# Refining a nanobody against a DUF2489 domain protein

The starting design is a nanobody (VHH) of 112 residues, set against a DUF2489 domain-containing protein from an Acidobacteriota bacterium. All structures and binding effects described here are computed, and none has been measured. Numbering is sequential along each chain and follows no antibody scheme.

Target sequence: MNEEKRNSYLRKLVANARAIISYQVGLPVGCVKMNRLLYWLENEGEKLDFPVFGEYLETVREIPTGSERLECSRAALRRYDERLVPINIEYRERIIDACFEMVERFAAGEPD

Starting nanobody: EVQLVESGGGLVQAGGSLRLSCVASGIDIGRFSTAWYRQPPGNERDWVATIFNENPSYADSVKGRFTVSRDNAKNTLYLQMNSLEPEDTATYYCWDRLFEIWGQGTLVTVSS

Modelled complex:
Amino acid sequence: MNEEKRNSYLRKLVANARAIISYQVGLPVGCVKMNRLLYWLENEGEKLDFPVFGEYLETVREIPTGSERLECSRAALRRYDERLVPINIEYRERIIDACFEMVERFAAGEPD
Amino acid sequence: EVQLVESGGGLVQAGGSLRLSCVASGIDIGRFSTAWYRQPPGNERDWVATIFNENPSYADSVKGRFTVSRDNAKNTLYLQMNSLEPEDTATYYCWDRLFEIWGQGTLVTVSS
Repeated sequence: MNEEKRNSYLRKLVANARAIISYQVGLPVGCVKMNRLLYWLENEGEKLDFPVFGEYLETVREIPTGSERLECSRAALRRYDERLVPINIEYRERIIDACFEMVERFAAGEPD
Repeated sequence: EVQLVESGGGLVQAGGSLRLSCVASGIDIGRFSTAWYRQPPGNERDWVATIFNENPSYADSVKGRFTVSRDNAKNTLYLQMNSLEPEDTATYYCWDRLFEIWGQGTLVTVSS
């Protein structure tokens, strides 16, 4: 386990959680970043139990949510965005709750 | 250092079959959602197939003809394409949602 990498990933995880809570990042972008950080933390030996982020991405698995959108037509993007609205409404409270838990658990031990 | 490399494209007669491969490095391809997209000449990229948690999904235009699968030991995603039609002519790309990366593509040409 690389403690410097682990602590760096935890700081990024807390920052991303705060961005999601404050609506500075949308759920699709925020959840992709969160799942990436959880993946790297697990590779450093720390498996964290926050399944809502993976569950969200599985639910939108057929919907382009990130940079692949640049390759899609405008009409297709409009239809994809319509499909995201009810999904984001369904998931937002659960994702925000998980983000608050992350901040509570990991921000207190962070060096400034 | 995360890379996706596609192979297996080529020229094939209508009604024929091809198997595409996408080899990943720097990530565990079985960990998350990976997909095939295709870009017909002069057009946007279209989603073709996704596999997540051994659960495949397909675009309507390829259902019953294409099969996506994964070999985790080889860190490789496959697309088995049967009953090929001229409309399947495209460059085929591997996409990883977690890291938002594309492969460089492999050209499939289906002649009548």

The nanobody uses all three CDR loops and part of its framework. CDR1 and the tip of CDR3 lie against the target helix that carries Asn35, Arg36 and Tyr39. CDR2 meets the target's Glu58 and the loop residues Arg61 and Glu62. The base of CDR3 and the nearby framework cover the target's Glu68 to Ser73.

Each mutant makes a single change to the reference, meaning the best design so far. The starting design is the first reference.

## The margin of CDR2

Against the reference, changing Asn53 to Arg in CDR2 is predicted to leave a poorer binder. Asn53 only grazes the target's Glu58, and an arginine might seem a natural partner for that acid. However, the mutant cannot be placed reliably on the target, so there are no new contacts to explain the loss. Asn53 stays.

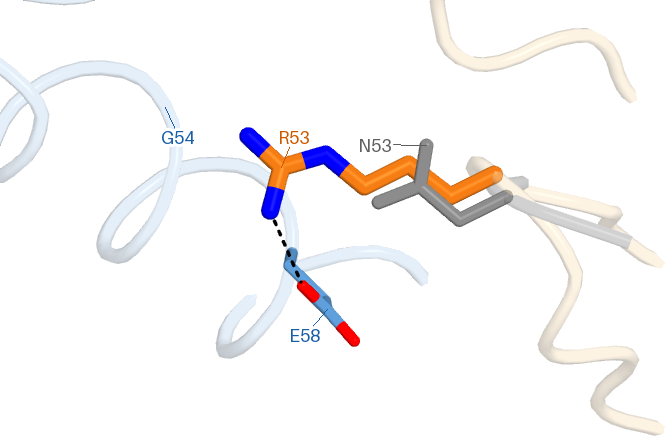
Asn53 to Arg near the target's Gly54 and Glu58, with the old side chain gray, the new one orange and target residues blue. Dashes in these pictures mark polar contacts in a single prediction; the discussion ignores those that don't recur across predictions.

If Pro56 is changed to Thr, also in CDR2, the predicted verdict for binding is improvement. The proline has no lasting contact with the target, and the threonine just brushes the target's Arg61, which hardly accounts for the gain. Proline restricts the backbone, so its removal may let the loop settle more comfortably. This mutant becomes the reference.

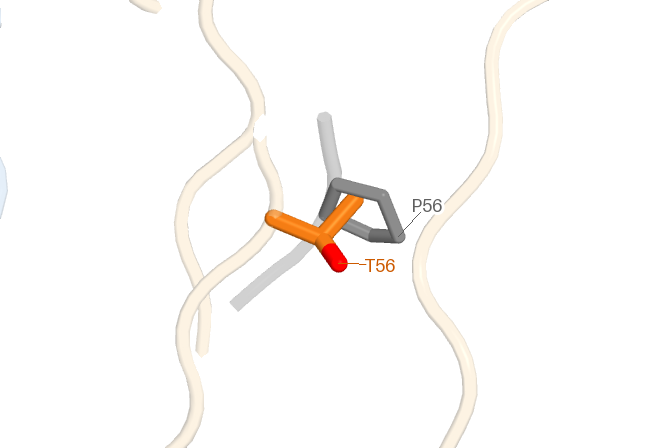
Pro56 to Thr, with no target residue near enough to be drawn.

## The base of CDR3

Changing Trp95 to Asp likely makes a far looser binder. The tryptophan rests against the target's Glu68, whereas the mutant has no dependable modelled position. Aspartate gives up a broad ring and brings a negative charge toward an acidic residue, and either could be responsible. Trp95 is kept.

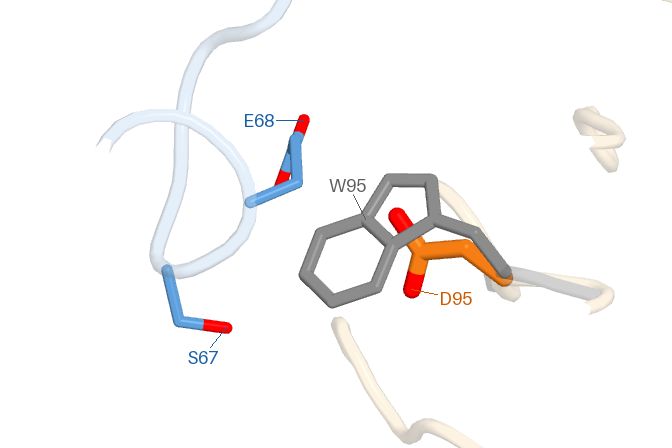
Trp95 to Asp beside the target's Ser67 and Glu68.

Put simply, changing Arg97 to Lys is expected to make the binder stick about as well as before. The arginine touches the target's Val32 and Val60, forms hydrogen bonds to the backbone of Leu57, Val60 and Ile63, and makes a salt bridge with Glu68. Lysine keeps the salt bridge and the Ile63 bond, adds a bond to Thr65 and leans on Leu57. The binder's Phe32 also shifts from the target's Asn35 and Leu57 to Tyr39. Gains and losses appear to balance, and the reference retains Arg97.

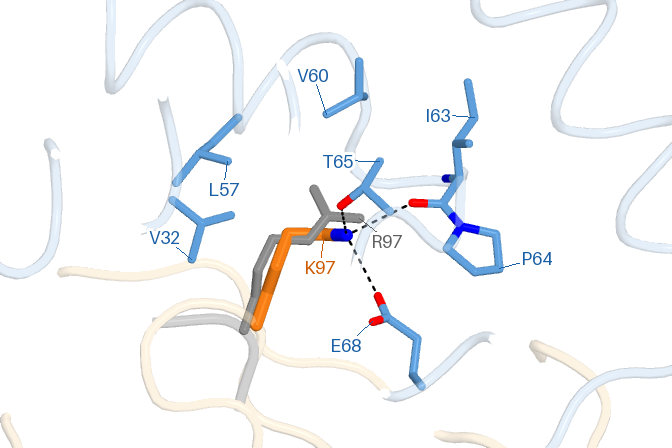
Arg97 to Lys among the target's Val32, Leu57, Val60, Ile63, Thr65 and Glu68.

Following a change of Arg97 to Glu, the complex is predicted to be much less stable. No trustworthy arrangement of the two proteins emerges. The target offers backbone oxygens and the Glu68 carboxylate here, which suit either positive side chain but would presumably repel a glutamate. The change is dropped.

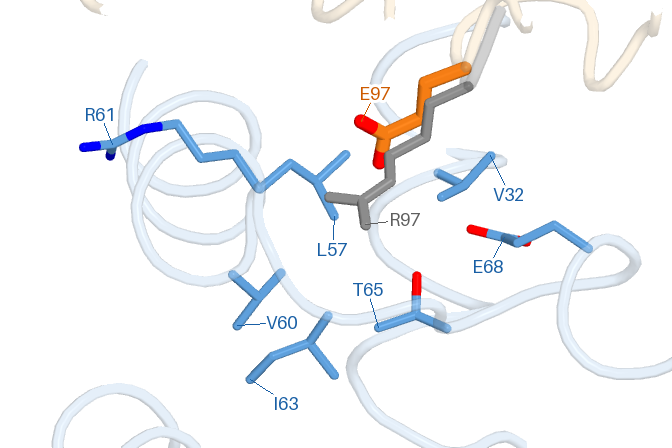
Arg97 to Glu, laid onto the earlier design's pose, near the target's Leu57, Val60, Ile63 and Glu68.

## Where CDR1 and CDR2 meet the target's Leu57

Grafting the CDR1 change Ser33 to Leu onto the reference loosens its predicted grip. Serine makes only glancing contact with the target's Arg61. Leucine presses against that residue, and the binder's Arg97 gains a hydrogen bond to its backbone, but the binder's Thr50 loses one. The binder's Phe32 again moves from the target's Asn35 and Leu57 to Tyr39. The added bulk seems to disturb its neighbors more than it helps, and Ser33 stays.

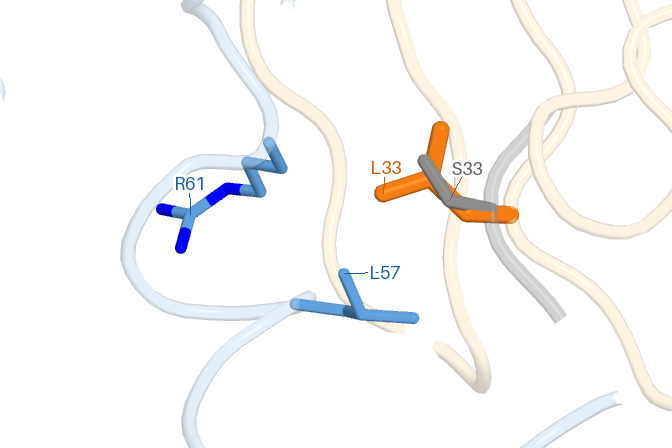
Ser33 to Leu beside the target's Leu57 and Arg61.

Compared with the reference, changing Phe32 to Gly in CDR1 is predicted to give a better binder. The ring lies against the target's Asn35 and Leu57, while glycine makes no persistent contact. Elsewhere, the binder's Arg31 gains hydrogen bonds to the target's Asn43 and Tyr39 backbone, and the binder's Asn55 meets the target's Glu58. The binder's Arg97 loses its bond to the target's Leu57 and its salt bridge with Glu68.

Removing the ring may give CDR1 the room or flexibility to seat Arg31 better. A residue can touch the target and still be worth replacing. Gly32 joins Thr56 in the reference.

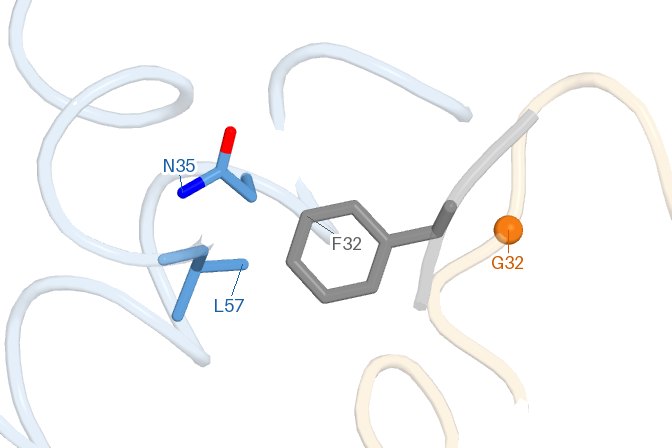
Phe32 to Gly next to the target's Asn35 and Leu57.

If Phe52 in CDR2 becomes Trp, the computed verdict is impairment. Phenylalanine covers the target's Gly54, Leu57 and Glu58, but tryptophan keeps only the last two. The binder's Ser57 also loses its hydrogen bond to the target's Glu62. The salt bridge from the binder's Arg97 to the target's Glu68 returns, yet apparently does not offset a poorer fit of the larger ring. Phe52 remains.

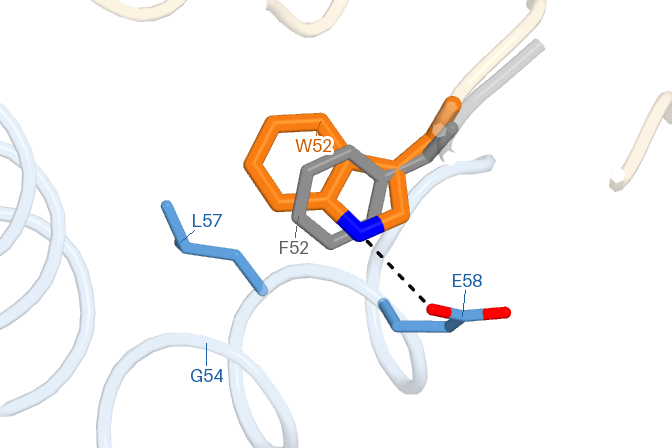
Phe52 to Trp against the target's Gly54, Leu57 and Glu58.

## CDR3 between the target's helices

Changing Leu98 to Phe in CDR3 likely yields a looser binder than the reference. Leucine nestles against the target's Asn35, Arg36 and Tyr39, and its backbone forms a hydrogen bond to Arg36. Phenylalanine retains that bond and the Asn35 contact, but exchanges the packing against Arg36 and Tyr39 for Leu57. The binder's Asn53 also loses a bond to the target's Glu58. The ring seems to match this helix less well, so Leu98 is retained.

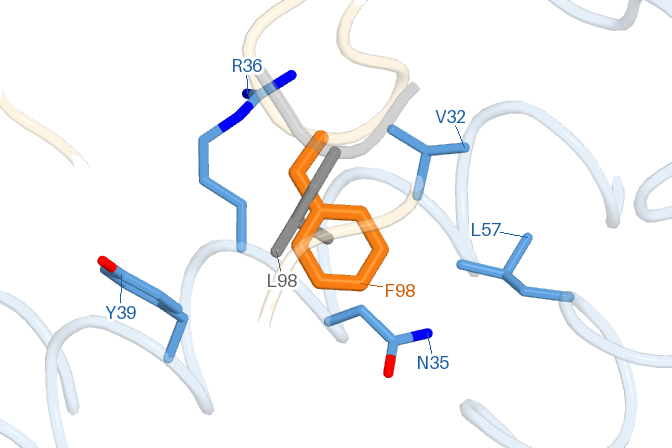
Leu98 to Phe among the target's Val32, Asn35, Arg36, Tyr39 and Leu57.

Changing Arg97 to Lys, now with Gly32 present, is predicted to make the binder stick more tightly. In this reference the arginine touches the target's Val32 and Val60 and bonds to the backbone of Val60 and Ile63, but has no salt bridge. Lysine restores the bridge to Glu68, bonds to Thr65 and the Ile63 backbone, and lies along Leu57, Val60 and Thr65. The binder's Ser33 gains contact with the target's Leu57, while its Asn53 and Asn55 lose contacts with the target's Glu58.

The same change was neutral alongside Phe32, perhaps because arginine was then better connected. A change can therefore deserve another test once its surroundings have altered. Lys97 enters the reference.

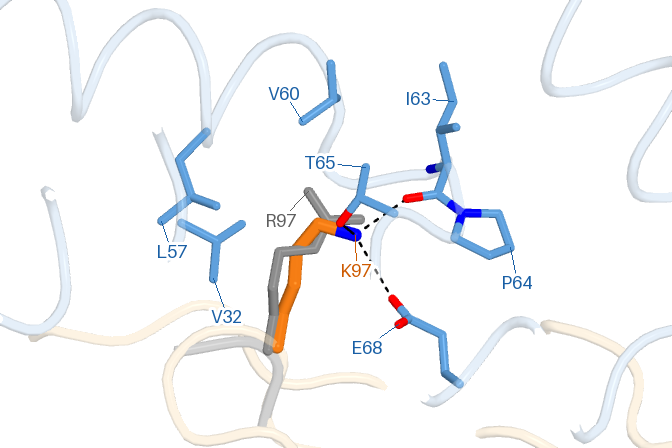
Arg97 to Lys amid the target's Leu57, Val60, Ile63, Thr65 and Glu68.

## The target's Arg61 loop and Tyr39 helix

Following a change of the binder's Ser57 to Lys in CDR2, the modelled complex is far less stable. Serine forms hydrogen bonds to both Arg61 and Glu62 of the target. Lysine replaces these with a salt bridge to Glu62, but also puts its positive charge near Arg61. The binder's Thr50 loses its bond to the target's Arg61 backbone, and its Glu44 leaves the target's Cys72. A small neutral hydroxyl probably serves this pair of opposite charges better. Ser57 stays.

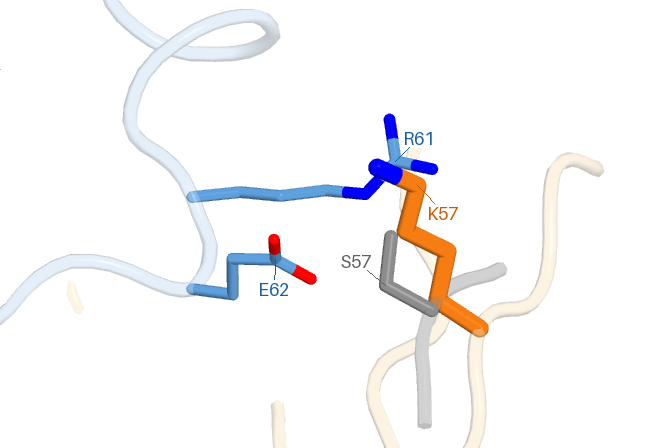
The binder's Ser57 to Lys beside the target's Arg61 and Glu62.

Grafting the CDR1 change Arg31 to Leu onto the reference greatly loosens its computed grip. Arginine lies along the target's Tyr39 and Glu42, forms a salt bridge with Glu42, and bonds to Asn43 and the Tyr39 backbone. Leucine preserves only the packing against Tyr39. The missing polar network is the likely cost, and Arg31 is kept.

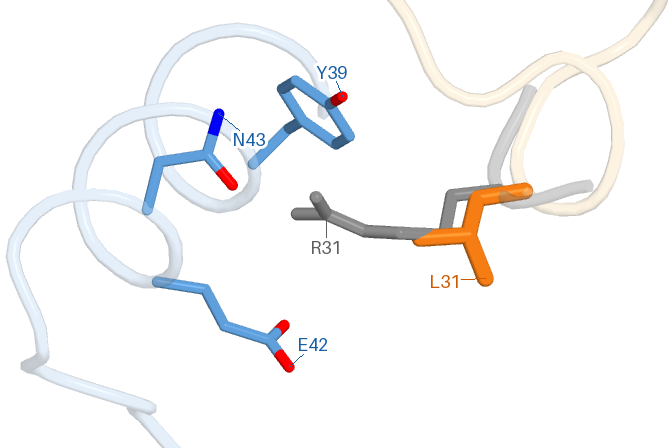
Arg31 to Leu facing the target's Tyr39, Glu42 and Asn43.

Against the reference, changing Leu98 to Trp is predicted to leave a much poorer binder. Like phenylalanine, tryptophan keeps the backbone bond to the target's Arg36 and the Asn35 contact, but trades packing against Arg36 and Tyr39 for Leu57. The binder's Ser33 and Lys97 both lose touch with the target's Leu57, and its Arg31 stops resting against the target's Glu42. The bigger ring appears to crowd out its neighbors. Leu98 remains.

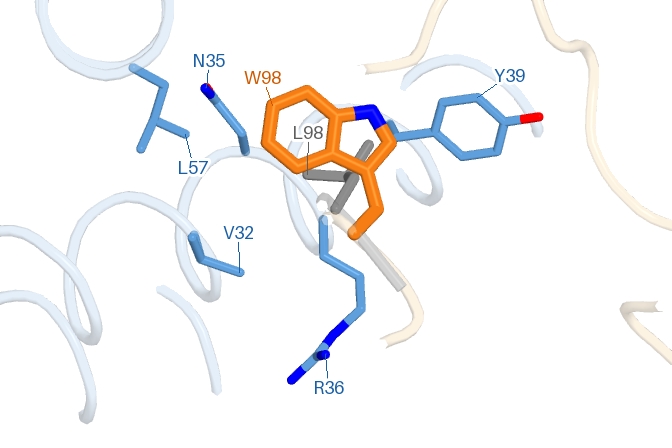
Leu98 to Trp among the target's Val32, Asn35, Arg36, Tyr39 and Leu57.

If Thr50 in CDR2 is changed to Asp, binding is expected to be impaired. Both side chains touch the target's Arg61, but aspartate makes a salt bridge where threonine bonds to the backbone. The binder's Ser57 loses its bonds to the target's Arg61 and Glu62, and its Ser33 leaves the target's Leu57. Although the binder's Asn53 regains a bond to the target's Glu58, the new charge pair seems to cost more than it brings. Thr50 stays.

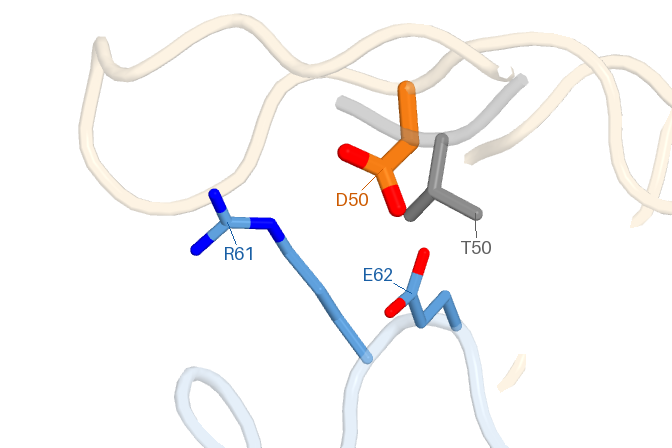
Thr50 to Asp near the target's Arg61 and Glu62.

Changing Phe99 to Asn in CDR3 likely makes a far looser binder. The ring sits against the target's Arg36, Tyr39 and Trp40, while the small, polar asparagine holds none of them steadily. The binder's Asp28 and Arg31 also lose their hydrogen bonds to the target's Tyr39, and Arg31 no longer lies against the target's Glu42. This suggests that the ring both fills an aromatic patch and helps hold CDR1 in place. Phe99 is retained.

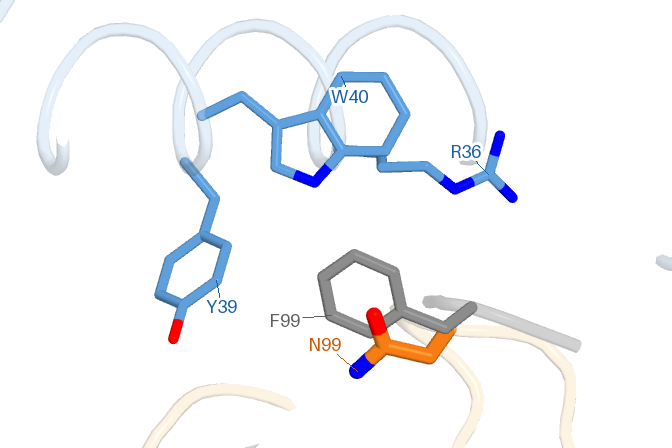
Phe99 to Asn against the target's Arg36, Tyr39 and Trp40.

Put simply, changing Asp28 to Leu in CDR1 is predicted to make the binder stick less tightly. Either residue forms a hydrogen bond to the target's Tyr39 through its own backbone, so the contacts do not explain the loss. The change is not adopted.

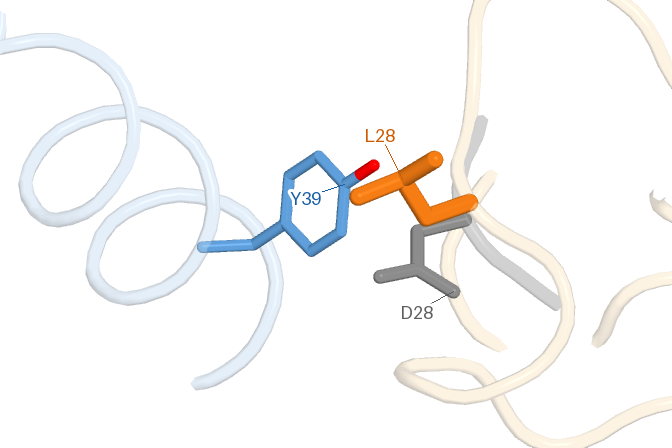
Asp28 to Leu near the target's Tyr39.

Following a change of Asp28 to Ile, the complex is computed to be less stable. The backbone bond to the target's Tyr39 again survives, and the binder's Asn55 even gains contact with the target's Glu58. Aspartate may support the loop's shape or suit the solvent better than either hydrophobic replacement, though the contacts cannot establish this. Asp28 stays.

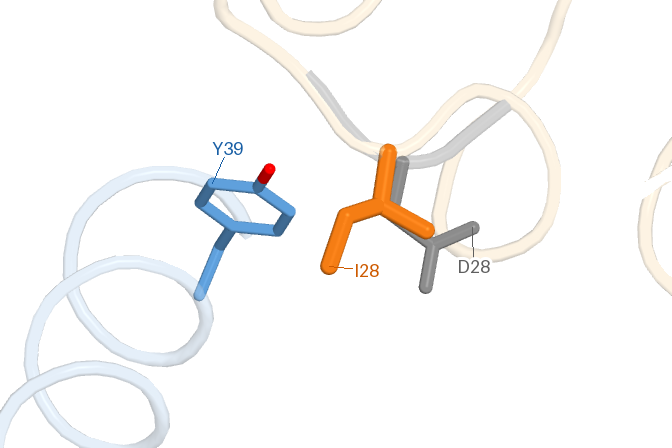
Asp28 to Ile near the target's Tyr39.

Grafting Ser57 to Thr onto the reference sharply loosens its predicted grip. Threonine retains a hydroxyl, yet loses serine's hydrogen bonds to the target's Arg61 and Glu62 and merely skims Arg61. Its extra methyl group may keep that hydroxyl from lining up. Together with the lysine mutant, this suggests little tolerance for anything larger than serine. The reference keeps Ser57.

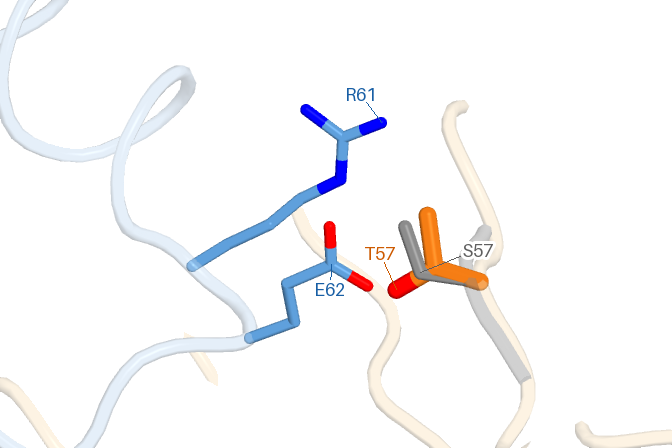
The binder's Ser57 to Thr beside the target's Arg61 and Glu62.

## What this target asks of a binder

The best design carries Pro56 to Thr, Phe32 to Gly and Arg97 to Lys. It is predicted to bind far better than the starting design, and its interface is modelled with confidence.

Final nanobody: EVQLVESGGGLVQAGGSLRLSCVASGIDIGRGSTAWYRQPPGNERDWVATIFNENTSYADSVKGRFTVSRDNAKNTLYLQMNSLEPEDTATYYCWDKLFEIWGQGTLVTVSS

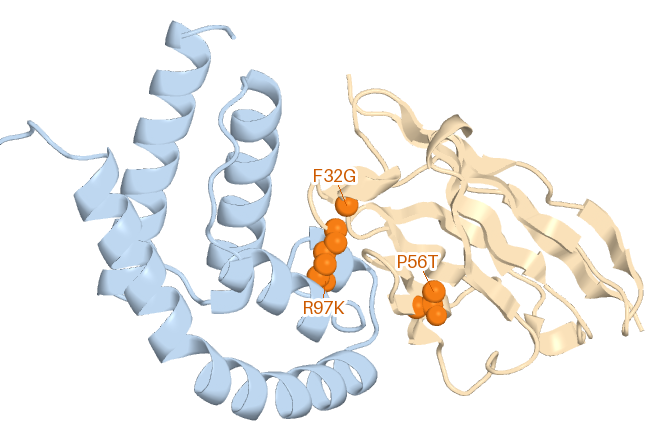
The final complex, with the target pale blue, the binder pale orange and the side chains that differ from the start shown as orange spheres.

Along the target's Tyr39 helix, the predictions favor an aromatic ring at binder position 99, leucine at 98 and arginine at 31, which reaches the target's Glu42 and Asn43. Glycine is preferred to phenylalanine at binder position 32, and aspartate to leucine or isoleucine at 28.

Around the target's Glu68, they favor tryptophan at binder position 95 and a positive side chain at 97, with lysine ahead once Gly32 is present. At the target's Arg61 and Glu62, they favor the small hydroxyl residues Thr50 and Ser57 on the binder, supported by Phe52 and Asn53, with threonine replacing proline at 56. The framework residues Glu44, Arg45, Trp47 and Trp102 also touch the target, but their importance is untested.

The predictions argue against acids at binder positions 95 and 97, extra bulk at 33, 52, 57 and 98, and new salt bridges that come at the expense of existing hydrogen bonds.